# Designing a minibinder for a Streptomyces carrier domain

How does a small protein grip a surface that mixes exposed hydrocarbon with acidic side chains? Covering the first is favorable, but taking water away from the second has a cost unless a polar partner replaces it. That is the problem posed by this site on a carrier domain-containing protein from Streptomyces.

Target sequence: MAQNASALQADLVPAVVHQVIRLVAPQAPQRLQSDHQLIGDLGFHSLALAELGFTLEDLFRLDSITPERAMALRTVEDIVDLIENALAENAAELPATAEVETVCAQYGTTWNPAA

Starting binder, 80 residues: QKKKKKSKKSKKYRRKFKERLLEIIEMYINFFVEKLKEFLYLKRNGGDPEVTKEVFEQIVKYFDFFLDNFKPIIKFLLND

Predicted starting complex, target first:
């Protein structure tokens, strides 16, 4: 069982998901709330939602999200729950911390887990 | 003077992004076709009216979702 990079601590999953949503969102506030609506509050349109989904799928090694499940995702909390449930079912994997840092760098920022 | 700017995306990333969009469209089309087949089976075989109505409502919901969301995606795929 070899690890080439430090895996993300599982309790940081909500913070990582919040950061990715903030980075992709067309209208991202400084601070996300769990009840923020992806479309109504954060301005997600179809292409931005696809970018968000692909980014999270790649980061957490998710299988493609079914149409039925995608249509039910409305809030920030819905996304966090999707990822956490997938991890609990072994349908996802925790990323390495370096992978989170790389995604943040792609958007011109750094990863700060203390948030 | 803070400036939020997305980093440059590679041509490989954009090609993969478009390919993944095509896969999503195919997935929705397949799901829609399966629901249509279910509706036709129920109508042809005298299915329970309430179940038949529920399947029909699902078809309409997914068709409306497809029209609202996939037109911008199709336009994006046509451009470069």
């Amino acid at each position: 069982m070899a690890q080439n990079a430090s895996a993300l601590q599982a309790d940081l999953v909500p913070a990582v998901v919040h950061q990715v949503i903030r980075l992709v969102a067309p209208q991202a506030p400084q601070r996300l709330q769990s009840d923020h609506q992806l479309i109504g509050d954060l301005g997600f349109h179809s292409l931005a939602l696809a970018e968000l989904g692909f980014t999270l799928e790649d980061l957490f090694r998710l299988d493609s999200i079914t149409p039925e499940r995608a249509m039910a995702l409305r809030t920030v909390e819905d996304i966090v729950d999707l990822i956490e449930n997938a991890l609990a079912e072994n349908a996802a994997e925790l990323p390495a911390t370096a992978e989170v840092e790389t995604v943040c760098a792609q958007y011109g920022t750094t990863w700060n887990p203390a948030a | 003077q803070k400036k939020k700017k997305k980093s440059k995306k590679s041509k490989k990333y954009r090609r993969k992004f478009k390919e993944r969009l095509l896969e999503i469209i195919e997935m929705y089309i397949n799901f829609f076709v399966e629901k249509l087949k279910e509706f036709l089976y129920l109508k042809r075989n005298g299915g329970d009216p309430e179940v038949t109505k529920e399947v029909f409502e699902q078809i309409v919901k997914y068709f409306d979702f497809f029209l609202d969301n996939f037109k911008p995606i199709i336009k994006f795929l046509l451009n470069d």

Every structure here is computed, and every effect on binding is a prediction rather than a measurement. The binder meets the target mainly through two helices. Substitutions always belong to the binder, and each variant is compared with the parent, the best design up to that point.

## Variant 1

What happens with K to R at position 9 and F to R at position 31?

Prediction: The pair is strongly deleterious. In the parent, K9 only grazes the target, while F31 lies against target E68. The variant has no reliable bound structure. Arginine might seem a natural partner for glutamate, but the ring may provide packing that a charge cannot replace. Either substitution could be responsible.

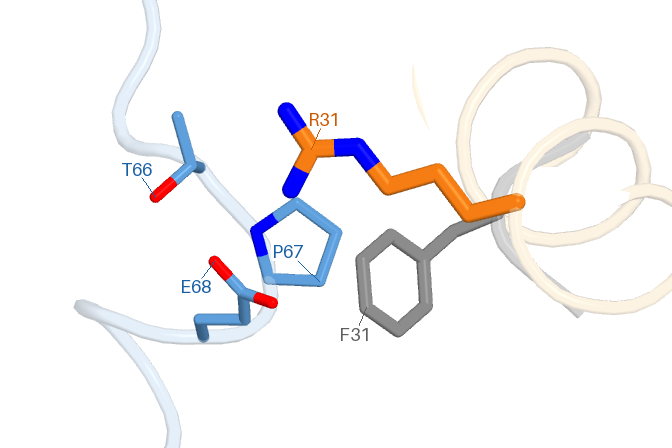
F to R at position 31, overlaid on the parent's pose near target T66, P67 and E68, with the old side chain gray, the new one orange and the target blue. Here and below, any dashes link polar atoms that lie close in one sampled model; the discussion ignores those that don't recur across predictions.

## Variant 2

How about R to K at position 44 with D to A at position 68?

Prediction: Binding is essentially unchanged. Neither position, both helical, makes a lasting contact with the target before or after. The parent stays.

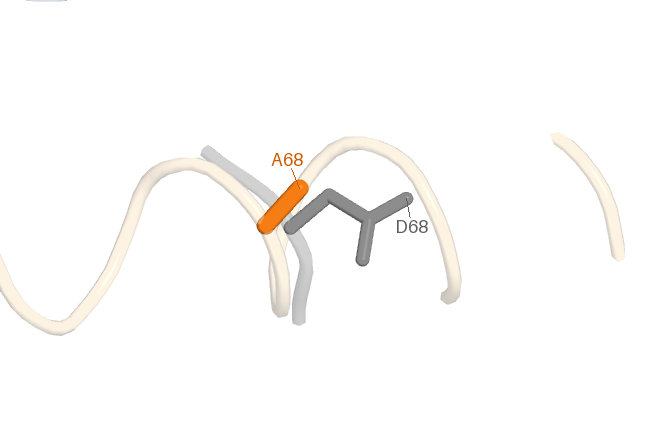
D to A at position 68, with no target residue close enough to show.

## Variant 3

What follows from K to I at position 2 and Q to L at position 58?

Prediction: The substitutions are neutral. Neither new hydrophobic side chain, in the N-terminal loop or in helix 2, settles on the target. Binder N69 adds packing against target S46, but the parent is retained.

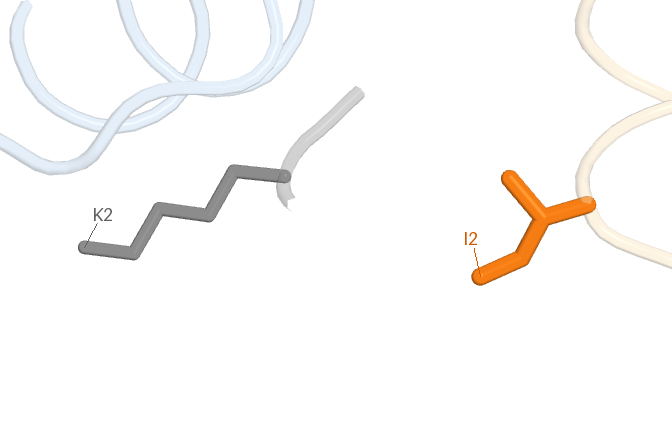
K to I at position 2, with the parent overlaid on the new pose and no target residue nearby.

## Variant 4

Suppose we make Q to S at position 1 and Y to T at position 62?

Prediction: The variant binds more tightly and becomes the parent. Position 1 has no steady contact either way. In helix 2, Y62 rests on target E68 and M71, whereas the smaller T62 keeps only M71. Meanwhile binder Y28 reaches target M71, K9 forms a salt bridge with target E51, and N69 packs against target S46. Removing a bulky ring may let its neighbors seat better, though its contribution is not isolated.

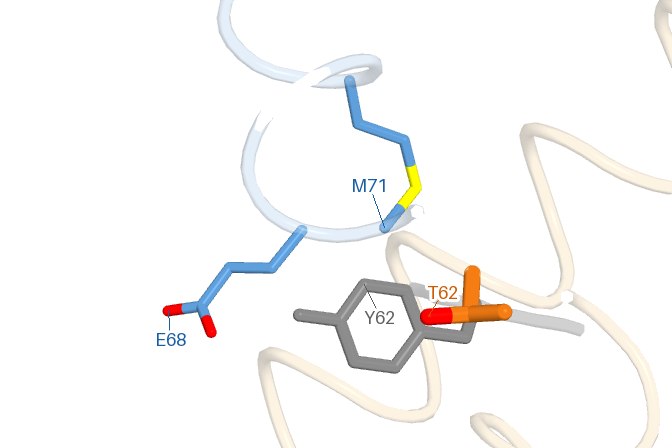
Y to T at position 62, beside target E68 and M71.

## Variant 5

What does K to I at position 2 do alongside K to L at position 3?

Prediction: The pair is helpful, and both are carried forward. Neither loop lysine holds the target, but I2 now lies against target Y107 and L3 brushes target E51. The gain comes despite losing binder K9's salt bridge and N69's side-chain hydrogen bond to target S46. Since I2 brings no benefit in variant 3, its nonpolar contact may depend on L3 or on the changed parent.

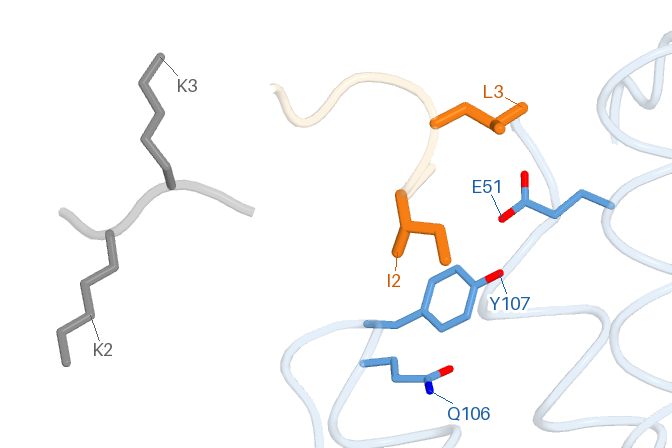
K to I at position 2 and K to L at position 3 near target E51, Q106 and Y107, with the parent overlaid on the new pose.

## Variant 6

Next, what of R to I at position 20 and M to L at position 27?

Prediction: Binding weakens sharply. In helix 1 of the parent, R20 does two jobs, lying against target F54 and forming salt bridges with target E57 and D58. M27 covers target P67. The variant yields no dependable pose. Isoleucine cannot pair with the acids, a plausible cause, although L27 may contribute.

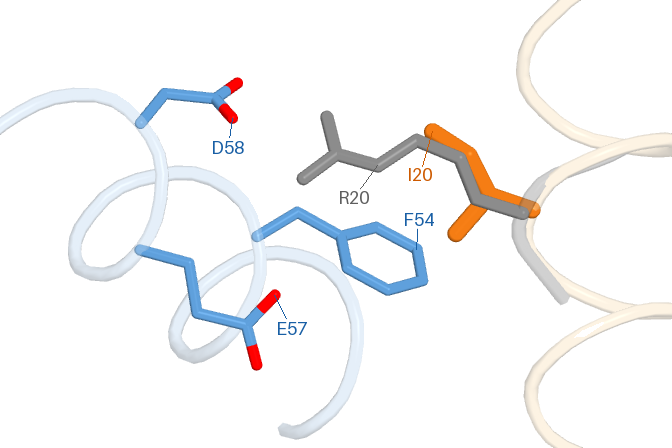
R to I at position 20, overlaid on the parent's pose by target F54, E57 and D58.

## Variant 7

And R to W at position 20, together with F to L at position 31?

Prediction: This one falls far behind. Tryptophan could in principle cover target F54, but it has no charge for E57 and D58. Leucine also removes the ring that the parent sets against target P67 and E68. With no trustworthy complex, we cannot tell which loss matters more.

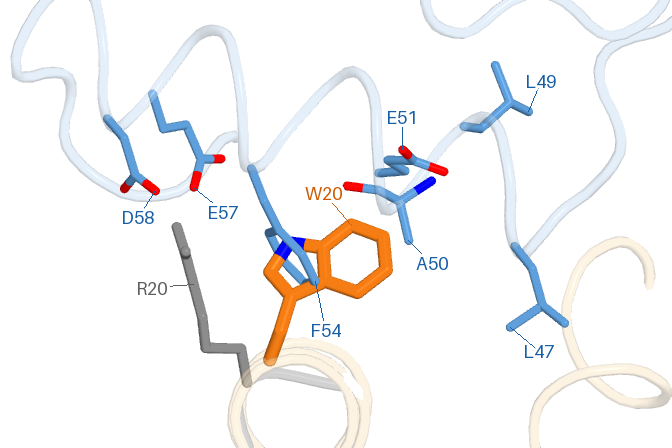
R to W at position 20, overlaid on the parent's pose among target residues including F54, E57 and D58.

## Variant 8

What changes with P to Q at position 72 and F to Y at position 76?

Prediction: The pair is harmless but no improvement, so the parent stays. P72 in helix 2 hardly reaches the target, whereas Q72 packs against target H45 and L47 and hydrogen-bonds to the backbone of S46. Y76 keeps the ring contact with target L47, and binder N69 regains its hydrogen bond. The new polar contacts may simply repay the cost of displacing water.

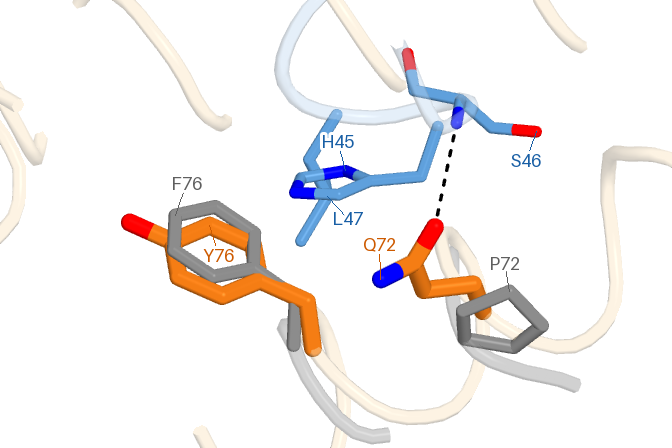
P to Q at position 72 and F to Y at position 76, beside target H45, S46 and L47.

## Variant 9

How does R to L at position 20 fare with Y to M at position 28?

Prediction: The combination is very harmful. No convincing pose emerges. Leucine cannot make the salt bridges of R20, and flexible methionine replaces a ring spanning target P67 and M71. Both parts of the interface may suffer.

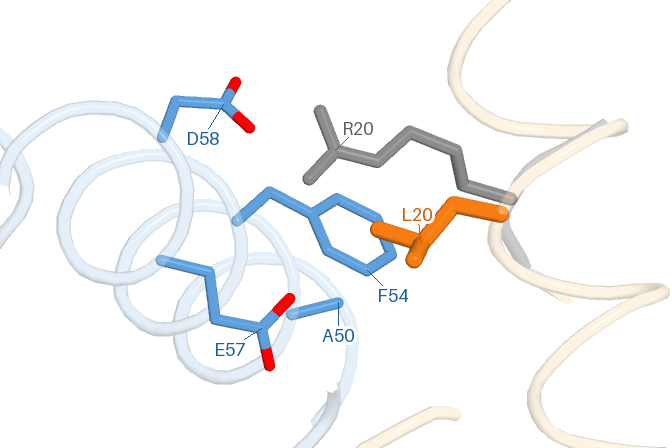
R to L at position 20, overlaid on the parent's pose near target A50, F54, E57 and D58.

## Variant 10

Consider L to I at position 21 and F to I at position 76: what results?

Prediction: The variant binds far more weakly. In this parent, L21 lightly touches target L47, A50 and F54, and F76 rests on target L47. Both positions stay hydrophobic, yet the binder cannot be placed reliably. Shape may be the issue, since isoleucine branches close to the backbone and has less reach than phenylalanine.

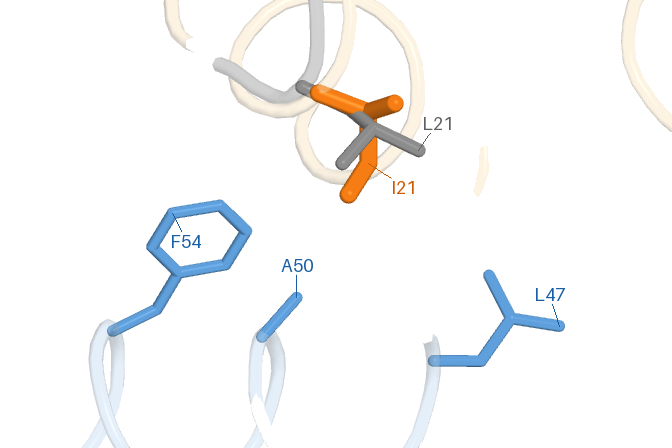
L to I at position 21, near target L47, A50 and F54.

## Variant 11

What about S to A at position 1, F to R at position 17, R to K at position 20 and F to L at position 31?

Prediction: Together they greatly weaken binding, leaving no credible complex. Alanine cannot make the hydrogen bond that S1 now offers target E51. Arginine puts a charge where F17 covers target A50, E51 and F54, and position 31 loses its ring. Lysine keeps the charge at position 20, but with so much else altered we cannot say whether charge alone suffices.

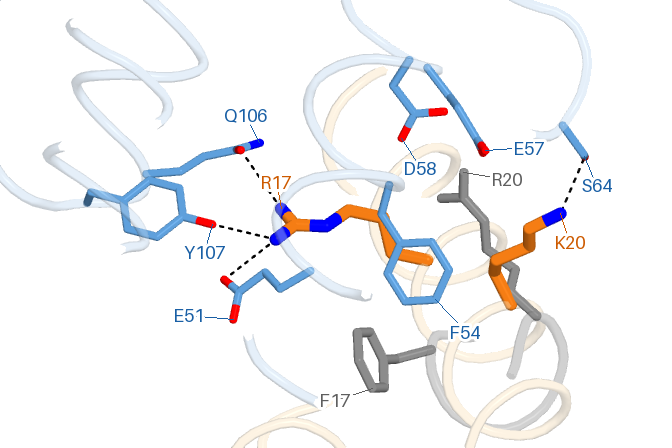
F to R at position 17 and R to K at position 20, near target residues including E51, F54, E57 and D58.

## Variant 12

Where do we land with M to E at position 27, Y to H at position 28, F to Y at position 65 and I to V at position 73?

Prediction: The variant comes out well behind. In the parent, M27 and Y28 cover target P67, Y28 and F65 meet target M71, and I73 lies against target S46. The variant's pose is uncertain. Three substitutions add polarity over a nonpolar patch and the fourth shortens a side chain, so any could contribute.

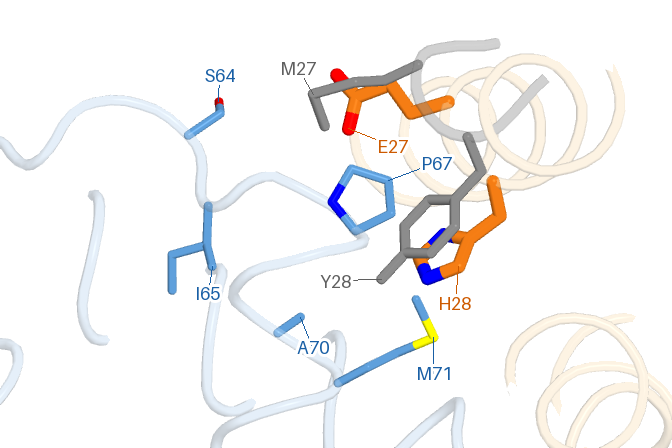
M to E at position 27 and Y to H at position 28, near target S64, I65, P67, A70 and M71.

## Variant 13

Now take M to K at position 27, Q to L at position 58, N to H at position 69 and P to M at position 72: what is the effect?

Prediction: The set strengthens binding and gives us a new parent. K27 keeps methionine's contact with target P67 and adds hydrogen bonds to target S64 and the backbone of I65. L58 packs against target E68, which Q58 only skims. H69 adds hydrogen bonds to the parent's packing on target S46, and M72 spreads over target H45, S46 and L47, which proline scarcely reaches.

Lysine seems suited to its place, with a hydrocarbon stem for the target's proline and a polar tip for the loop beside it. Still, the credit belongs to the group.

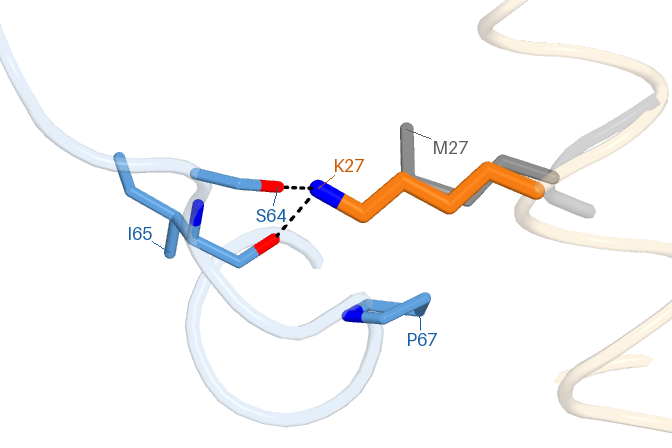
M to K at position 27, beside target S64, I65 and P67.

## Variant 14

What comes of K to E at position 9 and F to W at position 31?

Prediction: The effect is neutral, and neither is kept. Position 9 has no steady contact with either charge. W31 covers target T66 and P67, where F31 covers P67 and E68. Binder Y28 trades target M71 for T66 and a hydrogen bond to the I65 backbone. Binder K27 loses its hold on target I65 and P67, while T62 gains P67. The larger ring seems to redistribute contacts without net benefit.

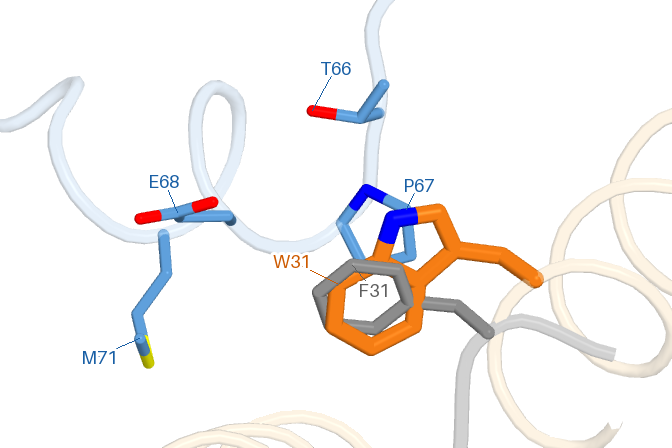
F to W at position 31, near target T66, P67, E68 and M71.

## Variant 15

What should we expect from K to R at position 6, L to R at position 21, L to K at position 58 and H to S at position 69?

Prediction: These are severely deleterious, and no reliable pose remains. In the parent, K6 touches target Q106, L21 packs against target F54, L58 against target E68, and H69 bonds to target S46. Burying a charge at position 21 is a likely penalty, and serine may be too short to replace histidine, but neither effect is isolated.

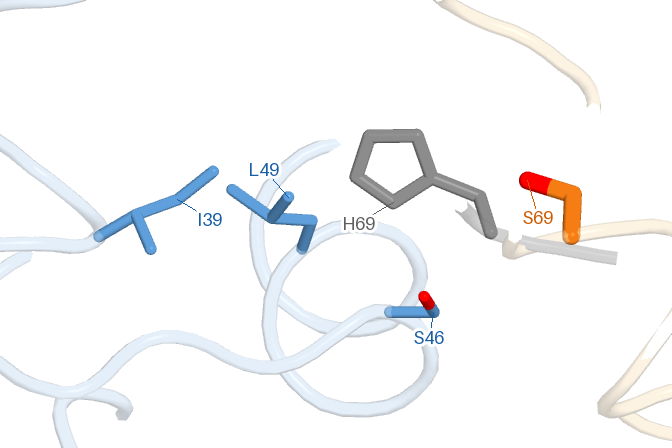
H to S at position 69, overlaid on the parent's pose near target I39, S46 and L49.

## Variant 16

How does the binder respond to E to S at position 19 and I to L at position 24?

Prediction: Binding holds about level, so the parent remains. Position 19 stays clear of the target, and L24 lies against target F54 just as I24 does. This position appears to accept either aliphatic shape.

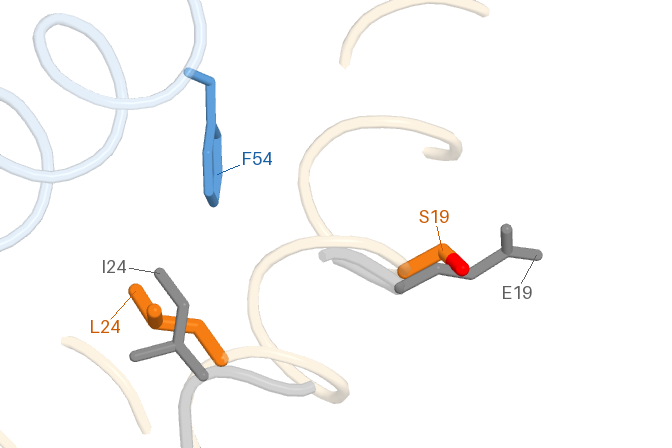
E to S at position 19 and I to L at position 24, with target F54.

## Variant 17

What if we combine F to Y at position 17 with Y to K at position 28?

Prediction: The variant binds much more weakly and has no dependable placement. Tyrosine adds a hydroxyl to the ring covering target A50, E51 and F54, where it may not fit. Lysine removes the ring over target P67 and M71. Every replacement of Y28 accompanies a large predicted loss, though never as the only substitution.

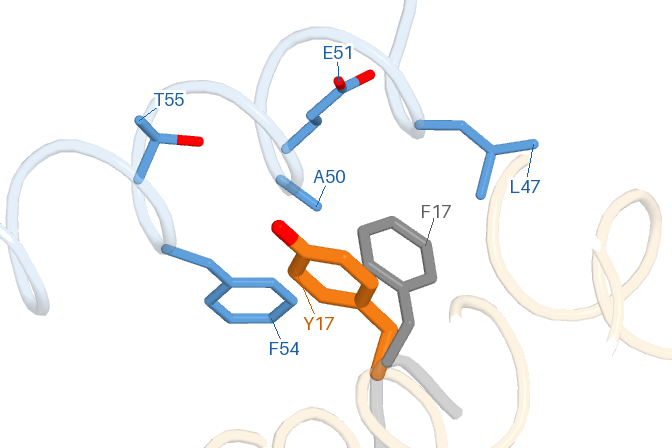
F to Y at position 17, overlaid on the parent's pose by target L47, A50, E51, F54 and T55.

## Variant 18

What is the result of L to M at position 21 and F to R at position 65?

Prediction: The pair is highly harmful. Here the contacts can be compared. M21 keeps target F54 and adds A50, but R65 only grazes target A70 and M71, where F65 packs against M71. Binder Y28 also loses target M71, and K27 loses target P67 and its bond to the I65 backbone. The losses cluster around one patch, which points to R65 without clearing M21.

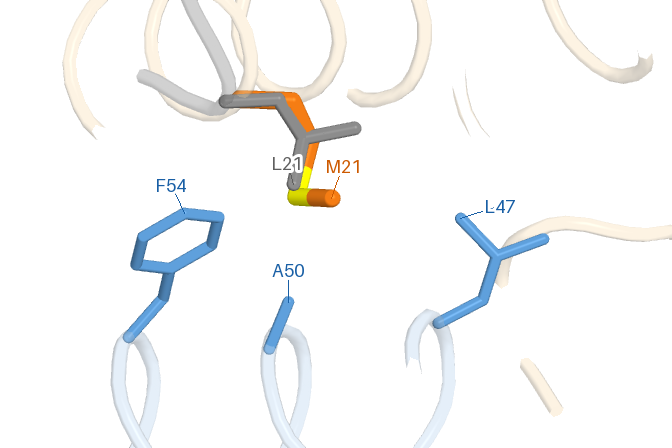
L to M at position 21, near target L47, A50 and F54.

## Variant 19

What do D to A at position 68 and K to P at position 71 bring?

Prediction: They are beneficial, and both are kept. Position 68 skims target S46 before and after, and position 71 makes no steady contact, so the contacts do not explain the gain. Since A68 is part of a neutral pair in variant 2, proline may be altering the shape of helix 2, but the parent differs too.

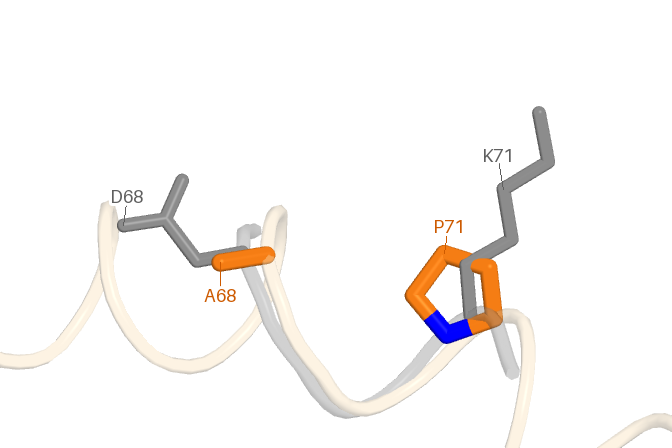
D to A at position 68 and K to P at position 71, with no target residue close enough to show.

## What this target asks of a binder

Variant 19 is the best design overall, combining the substitutions of variants 4, 5, 13 and 19. It comes out far ahead of the starting binder in the prediction, with a confidently modelled interface.

Final sequence: SILKKKSKKSKKYRRKFKERLLEIIEKYINFFVEKLKEFLYLKRNGGDPEVTKEVFELIVKTFDFFLAHFPMIIKFLLND

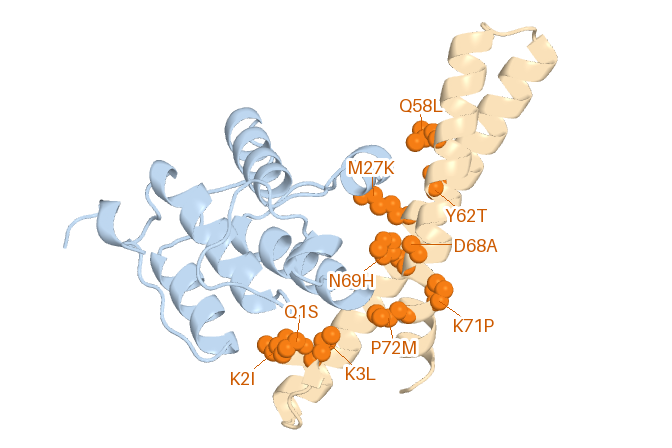
The final complex, with the target pale blue, the binder pale orange and side chains that differ from the start as orange spheres.

The predictions favor hydrophobic cover for target F54, supplied by binder F17, L21 and either I or L at position 24. Beside them they favor R20, which touches the same ring while pairing with target E57 and D58.

Around target P67, E68 and M71, they favor aromatic rings at binder positions 28, 31 and 65, with small T62 and nonpolar L58 alongside. Binder K27 connects this patch to hydrogen-bond partners at target S64 and I65. At target H45, S46 and L47, the favored arrangement is a hydrogen-bonding H69 with nonpolar M72, I73 and an aromatic ring at position 76. The binder's N-terminal loop adds contacts to target Q106 through I2 and K5.

The predictions argue against replacing R20, removing the interface rings at positions 17, 28, 31, 65 and 76, reshaping L21, or putting charge in the middle of the hydrophobic patches. Because substitutions always come in groups, these are inferences from recurring patterns, and whether any of these designs really binds remains unknown.